# Substitutions in an antibody against a DUF1805 domain-containing protein

Our target is a DUF1805 domain-containing protein: MVVYVSLSIIVVKLIKQEGKKFFGIKVDLGNAPLLIIKGESGYVMCGYLNINVAEKLGDIAAMVRGVKTIDEILDKEIYAVTSKAKELGIREGMKVHEILKLL

We start from this antibody Fv, numbered sequentially along each chain: VH: EVQLVESGGGLVQPGGSLRLSCAASGFTFSKYAMSWVRQAPGKGLEWVSVININDKTSYADSVKGRFTISRHNSKNTLYLQMNSLRAEDTAVYYCARGNAWFKVWGQGTTVTVSS VL: DIVMTQSPSFLSASVGDRVTITCRASQGIENNDLAWYQQKPGKAPKLLIYAVDKLESGVPSRFSGSGSGTEFTLTISSLQPEDFATYYCQQSTVSMRITFGQGTKLEIK

Predicted complex (target, then binder):
């Protein structure tokens, strides 16, 4: 089941993979979108968010870059990873769809 | 309680085979990379192999082609198949959780390769 | 593979001393994938420091890590009797190549 909330500046998309639900969030900030995929335990962030803050908070988080849509995130290579995400075996260079089940 | 318990060690002749097992409990096994690390008597630690969450594997050059790491996620069990064993494979073999660093370790199982 | 060389290999010190152990990598360590372990005889290693300078839960604050590039240090600010052990550094790469230093044995003077 896919639920869309689409305003001129905000999109929320339900993503189902391997029996789990994730929420893709896109906010149009003008020059580039803010993009997140949120799972139960962790999330994927775009470059607008600060990976060092996520690290200090103890978040399970991975960062991608160069994305314009929620769907693009899934096939992007992870650029940076928090220590807590590394404990699960999430590493730089892996694709988001490979690790989504851990989030 | 997070726990790793190794088994399958023993005495084996050079050229022989052994299969080590590591039983995991207290965490969601399929969500973690798993490694084998060994320590020869009186020597330092030597990483042996890792299997990651996407089932990609890596091996130390000293064991590549002879050892095979595998896992059975529904049984919460990690395996190391060791073939063509040599005297220099004599060590305590540890199961460890992770691929970047190792927060959880088993107590080890001893493999002795001797005539 | 990246060779990790520890110095010193052997260290004798007294309770209360400040102790520094150095680990040098044959190539630069990317992504801060550098850890330190303590091991006592007959026991599995215990993680002390991960990601260069982050203290593992339950490890006393007298332990600290630092470094970058090819040179890393473990410091014990005031040595306690329970700190006499062998210490290892360990690196990993994104391609899952993992190596340990040869170890530093810390003994009571």
């Amino acid at each position: 089941m896919v639920v869309y909330v689409s305003l001129s500046i905000i999109v929320v998309k339900l993503i189902k993979q391997e029996g789990k639900k994730f929420f893709g969030i896109k906010v149009d900030l003008g020059n580039a979108p803010l993009l997140i995929i949120k799972g139960e335990s962790g999330y994927v962030m775009c470059g607008y968010l600060n990976i060092n803050v996520a690290e200090k908070l103890g978040d399970i988080a991975a960062m991608v870059r160069g994305v314009k849509t929620i769907d693009e995130i899934l096939d992007k290579e992870i650029y940076a990873v928090t220590s807590k995400a590394k404990e699960l075996g999430i590493r730089e260079g892996m694709k988001v769809h490979e690790i989504l089940k851990l989030l | 309680e997070v726990q790793l318990v190794e088994s399958g060690g023993g005495l084996v002749q050079p050229g022989g085979s052994l299969r080590l097992s590591c039983a995991a409990s207290g965490f969601t096994f399929s969500k973690y990379a798993m490694s084998w690390v060994r320590q020869a008597p009186g020597k330092g630690l030597e990483w042996v192999s890792v299997i990651n969450i996407n089932d990609k594997t890596s091996y130390a050059d000293s064991v590549k082609g002879r050892f095979t790491i595998s896992r059975h996620n529904s049984k919460n069990t990690l395996y190391l198949q060791m073939n063509s064993l040599r005297a220099e494979d004599t060590a305590v073999y540890y199961c460890a959780r992770g691929n970047a660093w190792f927060k959880v370790w088993g107590q080890g199982t001893t493999v002795t390769v001797s005539s | 593979d990246i060779v990790m060389t520890q110095s010193p290999s052997f260290l004798s010190a007294s309770v209360g001393d400040r102790v520094t152990i150095t680990c040098r990598a044959s190539q630069g360590i990317e992504n801060n994938d550098l850890a330190w372990y303590q091991q006592k005889p007959g026991k599995a290693p215990k993680l002390l420091i991960y990601a260069v300078d982050k203290l593992e839960s339950g490890v006393p604050s007298r332990f600290s890590g630092s470094g970058s590039g090819t040179e890393f240090t473990l410091t014990i600010s005031s040595l306690q009797p329970e700190d006499f052990a062998t210490y290892y550094c360990q690196q990993s790469t994104v391609s899952m190549r993992i190596t340990f230093g040869q170890g530093t044995k810390l003994e009571i003077k």

Every structure and every change in binding here is a computer prediction, with no laboratory measurement behind it.

## Heavy Y32F + light D33N

With heavy Y32F + light D33N, predicted affinity falls below that of the starting design. Originally, heavy Tyr32 in CDR-H1 rests against the target's Glu87 and Leu88, while light Asp33 in CDR-L1 forms salt bridges with its Lys86 and Arg91. We remove a hydroxyl and a charge together, and with no reliable model of the complex, we cannot say which matters.

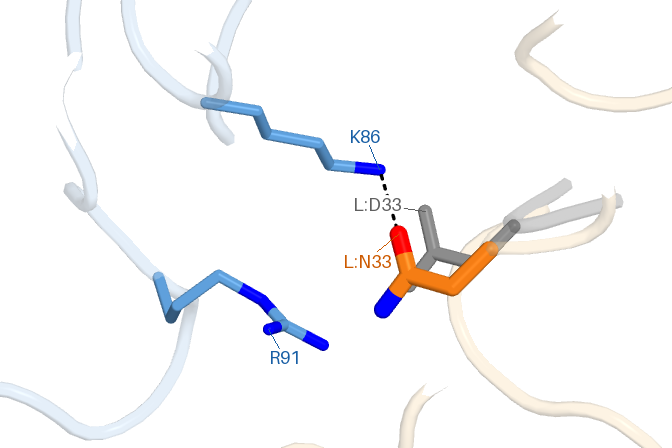
Light D33N near the target's Lys86 and Arg91, with the old side chain gray, the new one orange and target residues blue. These views use one predicted model apiece and draw its polar contacts as dashes; the text goes by what most predictions agree on, which may be fewer bonds.

## Heavy N52T + light Y50R

Heavy N52T + light Y50R gives a far poorer predicted binder. In the starting design, heavy Asn52 in CDR-H2 hydrogen-bonds to the backbone of target Gly89, and light Tyr50, a framework residue, lies against target Ser83. Threonine may lack the reach, or arginine may replace the ring badly, but the variant's placement is too uncertain to tell.

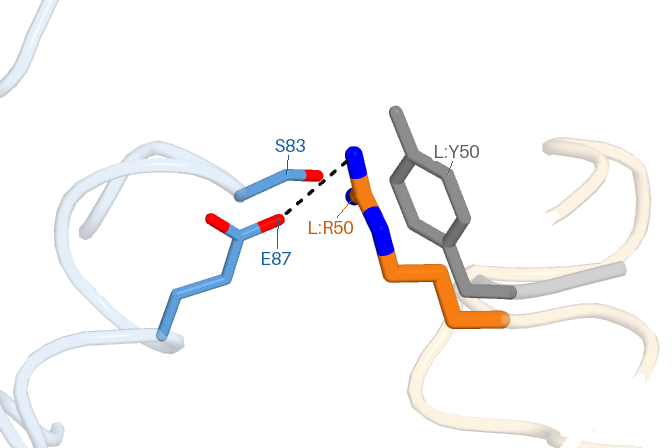
Light Y50R beside the target's Ser83 and Glu87.

## Heavy N99T + light D33N

The calculation strongly disfavors heavy N99T + light D33N. Heavy Asn99 in CDR-H3 leans on target Arg91, which also pairs with light Asp33. Altering both partners might leave that arginine unsupported, although no dependable structure emerges to confirm it.

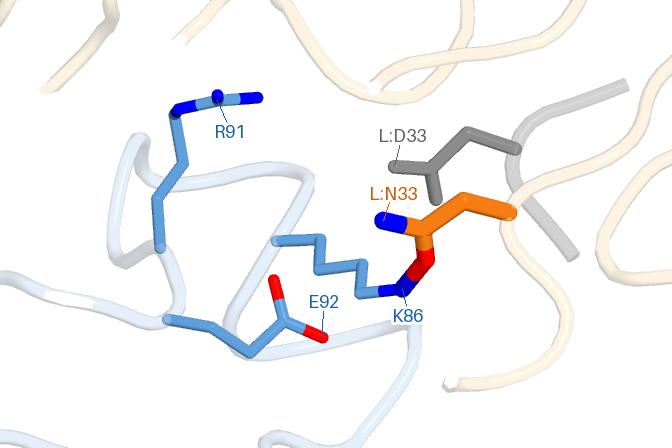
Light D33N with the target's Lys86, Arg91 and Glu92.

## Heavy I53T + light V94E

Predicted affinity drops sharply with heavy I53T + light V94E. Heavy Ile53 in CDR-H2 covers a hydrophobic patch formed by the target's Met94, Ile99 and Leu102. Light Val94 in CDR-L3 touches target Glu92, so glutamate there could bring like charges together. That remains an inference, since the variant finds no convincing fit.

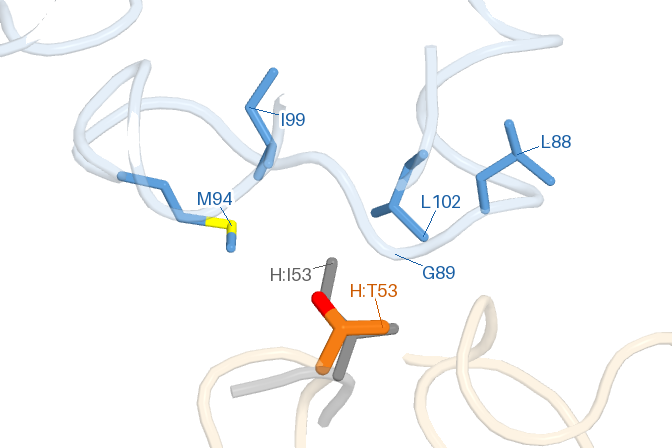
Heavy I53T among the target's Leu88, Gly89, Met94, Ile99 and Leu102.

## Heavy I53T + heavy N99T

Heavy I53T + heavy N99T is a better predicted binder. Heavy Thr53 gives up isoleucine's contacts with target Met94 and Ile99 but keeps Leu102. It also hydrogen-bonds to the backbone of target Leu88 and, through its own backbone, to Lys101. Heavy Thr99 leaves target Arg91 and only grazes Lys86 and Gly89, while heavy Asn52 settles against that glycine.

Threonine, with both a methyl and a hydroxyl, plausibly suits the border between hydrophobic side chains and exposed backbone. Notice that each substitution has already appeared in a disfavored pair, so partners matter. We carry both forward as the running best.

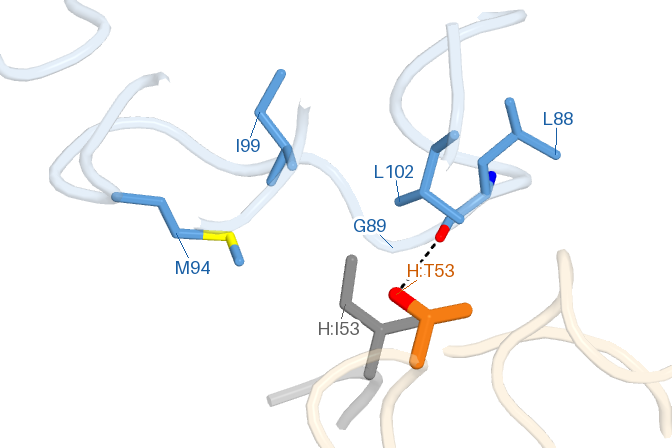
Heavy I53T with the target's Leu88, Gly89, Met94, Ile99 and Leu102.

## Heavy N52D + light D33N

Heavy N52D + light D33N is predicted to boost binding greatly. Heavy residue 52 trades its contacts with target Gly89 for a salt bridge to Arg91. Light residue 33 loses its salt bridges to target Lys86 and Arg91, but as asparagine it still lies against Lys86 and hydrogen-bonds to it. Nearby, heavy Asn54 gains hydrogen bonds to target Lys101 and the backbone of Glu98, although heavy Lys56 now approaches the similarly charged Arg91.

In effect, the arginine's acidic partner moves from the light chain to the heavy chain. This may explain why D33N fared poorly earlier, when nothing replaced the lost charge. We cannot divide the credit, and both substitutions join the running best.

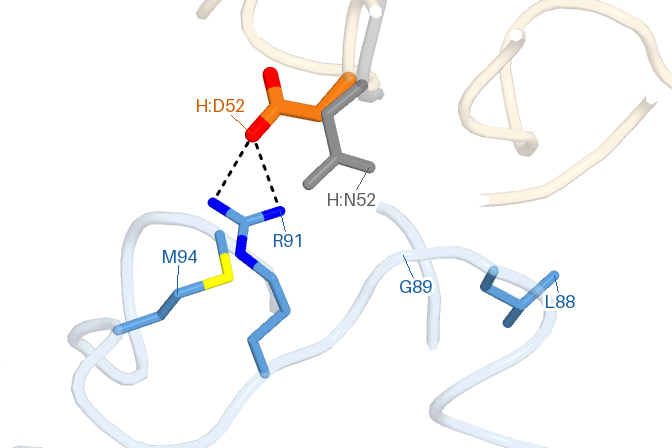
Heavy N52D near the target's Leu88, Gly89, Arg91 and Met94.

## Light N33Q + light K54R

Light N33Q + light K54R makes predicted affinity fall steeply. In the running best, light Asn33 holds target Lys86, and light Lys54 in CDR-L2 forms a salt bridge with target Glu55. Both substitutions keep the chemistry but lengthen the side chain. Geometry may therefore matter, though we have no trustworthy complex to inspect.

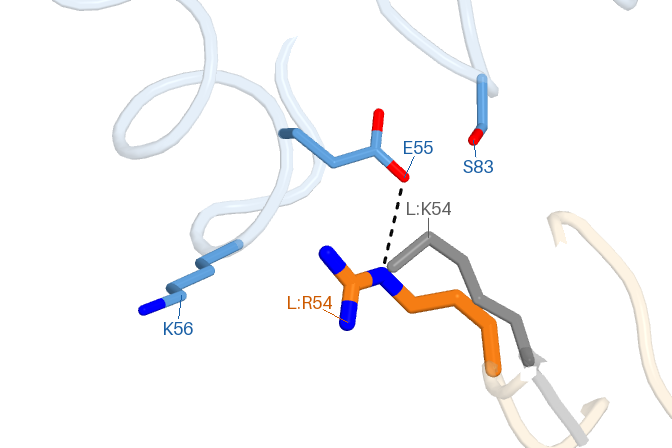
Light K54R near the target's Glu55, Lys56 and Ser83.

## Heavy G98S + light A51V

Next, heavy G98S + light A51V is heavily disfavored by the calculation. Heavy Gly98 in CDR-H3 only brushes target Glu87, as light Ala51 in CDR-L2 does Ser83. Such faint contacts do not explain the result, and the variant is not reliably placed. Larger side chains might crowd the interface or reshape the loops.

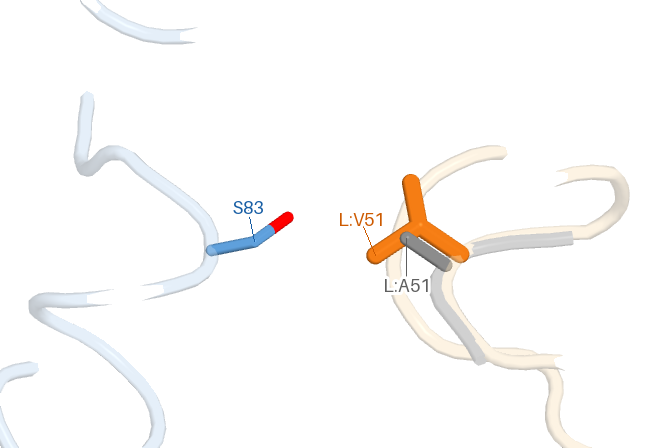
Light A51V near the target's Ser83, with the variant overlaid on the earlier design's pose.

## Heavy K31R + heavy Y32I

Heavy K31R + heavy Y32I, both in CDR-H1, is a much poorer predicted binder. Like the lysine it replaces, heavy Arg31 touches target Leu102 and sits near the positive Lys20, and it adds a hydrogen bond to the backbone of Lys101. Heavy Ile32 keeps tyrosine's contact with target Leu88 but loses Glu87. The new bond evidently does not rescue the pair, perhaps because isoleucine covers less surface than the ring.

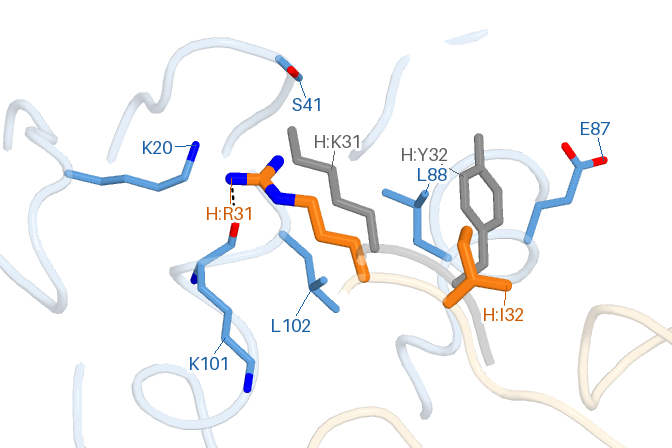
Heavy K31R + heavy Y32I with the target's Lys20, Glu87, Leu88, Lys101 and Leu102.

## Heavy K31F + light V94H

We expect heavy K31F + light V94H to diminish binding severely. Phenylalanine removes the positive charge near target Lys20, which sounds helpful, but it puts a rigid ring beside Leu102. Histidine replaces light Val94, which now touches target Glu92 and hydrogen-bonds through its backbone to Arg91. Either ring might fit badly, and the modelled arrangement is too doubtful to say.

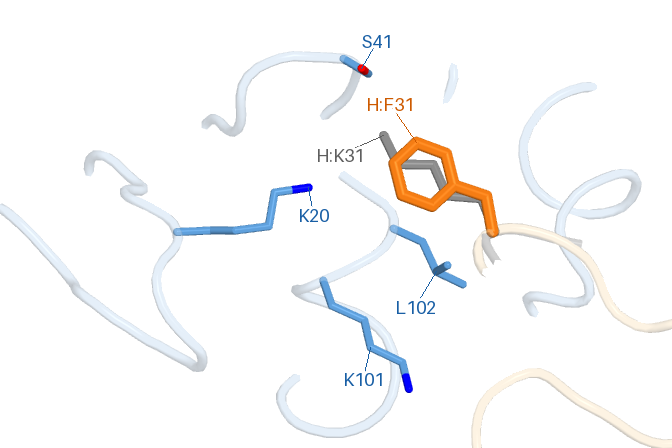
Heavy K31F near the target's Lys20, Ser41, Lys101 and Leu102, overlaid on the earlier design's pose.

## Light N32S + light Y50K

With light N32S + light Y50K, predicted affinity is far lower. Light residue 32 in CDR-L1 just skims target Lys86 before and after. Light Lys50 exchanges tyrosine's contact with target Ser83 for a salt bridge to Glu87. Meanwhile, heavy Lys103 loses its own bridge to Glu87, light Lys54 loses its bridge to target Glu55, and light Glu56 moves close to the negative Glu87.

Heavy Lys31 gains a hydrogen bond to target Ser41, and light Asn31 a contact with target Glu92, but these apparently cannot compensate. A new salt bridge may simply displace an existing one.

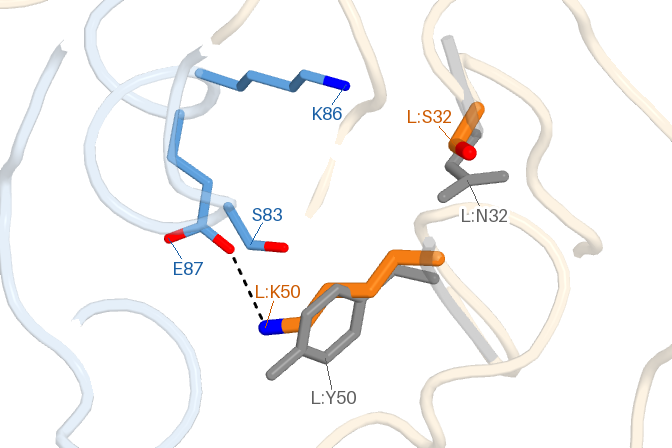
Light N32S + light Y50K beside the target's Ser83, Lys86 and Glu87.

## Heavy K31R + heavy G98V

The calculation comes down firmly against heavy K31R + heavy G98V. Arginine preserves the like charge near target Lys20, and valine adds branched bulk where glycine barely reaches target Glu87. With no credible complex, crowding is only a guess, though it would also fit the earlier serine result.

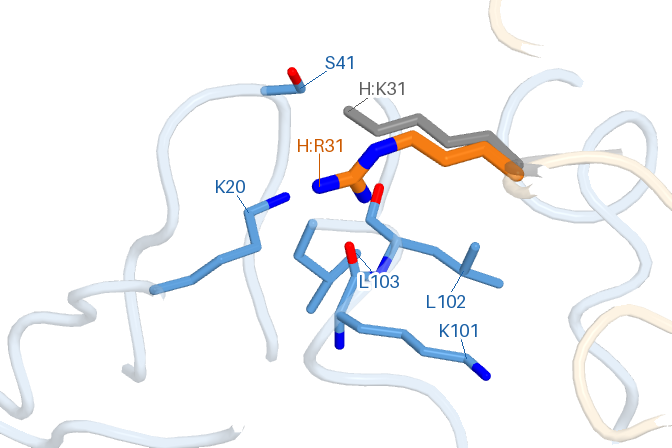
Heavy K31R near the target's Lys20, Lys101 and Leu102, overlaid on the earlier design's pose.

## Heavy Y32T + heavy T99R

Heavy Y32T + heavy T99R is predicted to weaken binding greatly. We lose the ring that lies on the target's Glu87 and Leu88, and we introduce a long, positive side chain where threonine grazes its Lys86 and Gly89. Lost packing and repulsion are both plausible, but the variant has no well-defined position on the target.

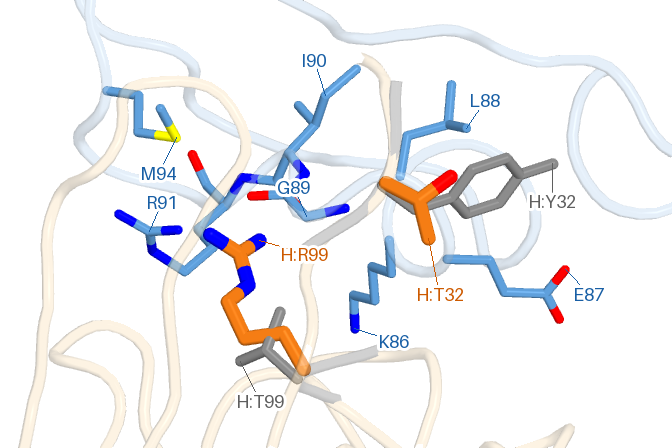
Heavy Y32T + heavy T99R near the target's Lys86, Glu87, Leu88, Gly89 and Arg91, overlaid on the earlier design's pose.

## Heavy N54F + light Y50D

For heavy N54F + light Y50D, predicted affinity plunges. Phenylalanine cannot reproduce the amide hydrogen bonding of heavy Asn54, which engages target Lys101 and the backbone of Glu98. Aspartate removes the light-chain ring from target Ser83 and adds a charge. The structure is unreliable, so either could be responsible.

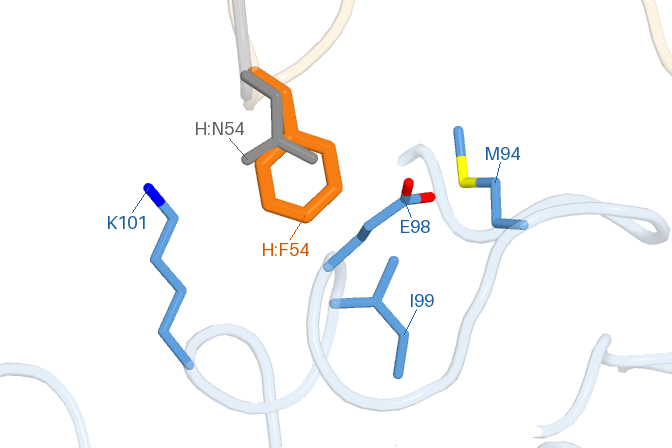
Heavy N54F among the target's Met94, Glu98, Ile99 and Lys101.

## Heavy W101M + light V94I

Heavy W101M + light V94I yields a far poorer predicted binder. Heavy Trp101 in CDR-H3 spreads across the target's Ser83, Lys86 and Glu87, and hydrogen-bonds to that glutamate. Methionine offers neither the flat surface nor the ring NH. That looks more disruptive than enlarging light Val94 beside target Glu92, but no firm model separates them.

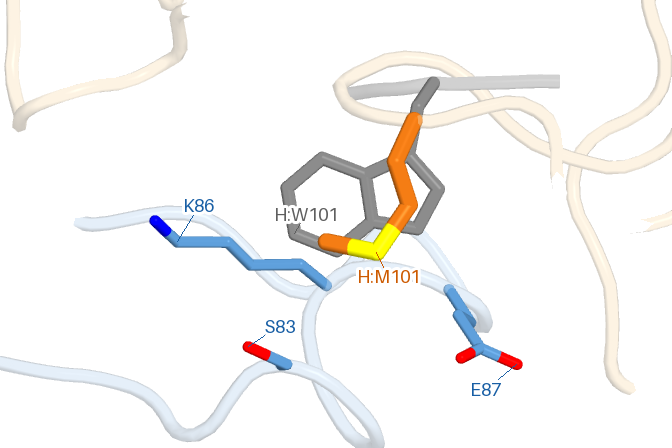
Heavy W101M against the target's Ser83, Lys86 and Glu87.

## Heavy A33M + light M96S

The pair heavy A33M + light M96S is strongly disfavored. Heavy Ala33 in CDR-H1 lightly touches the target's Leu88 and Gly89, where methionine may not find room. Light Met96 in CDR-L3 rests on target Arg91, which serine may be too short to reach. The variant settles into no dependable binding mode.

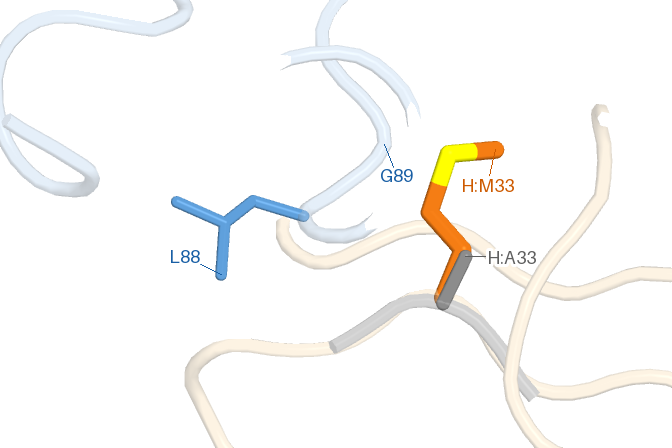
Heavy A33M beside the target's Leu88 and Gly89.

## Heavy S30M + heavy K31Y

Heavy S30M + heavy K31Y is predicted to diminish binding substantially. Heavy Ser30 in CDR-H1 has no consistent target contact, while heavy Lys31 lies on target Leu102 near Lys20. Once more, a pair that removes this apparent repulsion does not help. The complex is uncertain, and the old contacts leave the reason open.

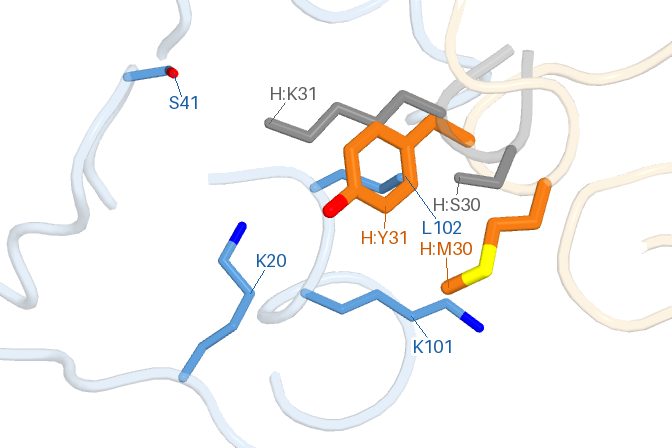
Heavy S30M + heavy K31Y near the target's Lys20, Ser41, Lys101 and Leu102.

## The resulting design

The best design overall carries heavy N52D + heavy I53T + heavy N99T + light D33N. It is a far better predicted binder than the start, with a confidently modelled interface.

Its sequence is: VH: EVQLVESGGGLVQPGGSLRLSCAASGFTFSKYAMSWVRQAPGKGLEWVSVIDTNDKTSYADSVKGRFTISRHNSKNTLYLQMNSLRAEDTAVYYCARGTAWFKVWGQGTTVTVSS VL: DIVMTQSPSFLSASVGDRVTITCRASQGIENNNLAWYQQKPGKAPKLLIYAVDKLESGVPSRFSGSGSGTEFTLTISSLQPEDFATYYCQQSTVSMRITFGQGTKLEIK

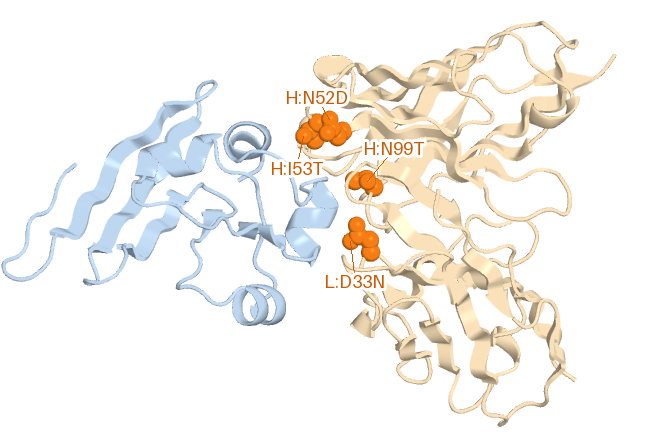
The whole final complex, with the target pale blue, the binder pale orange and the side chains that differ from the start as orange spheres.

## What this target wants

The predictions favor a binder centered on the target's Lys86, Glu87 and Arg91. They pair Arg91 with an acid, heavy Asp52, supported by packing from light Met96. With that acid present, neutral light Asn33 serves Lys86. Around Ser83 through Leu88, they favor keeping the aromatic heavy Tyr32, heavy Trp101 and light Tyr50, along with the salt bridge from heavy Lys103 to Glu87.

Toward the edges, the favored design uses short polar residues, heavy Thr53 and Asn54, against the target's Glu98, Lys101 and Leu102. It also keeps light Lys54 paired with target Glu55, and compact light Val94 beside target Glu92.

The calculations discourage removing those rings, leaving target Arg91 without an acid, competing for target Glu87, or adding bulk at heavy Lys31, Ala33 and Gly98. Since every substitution comes in a pair, these are inferred preferences for combinations of residues.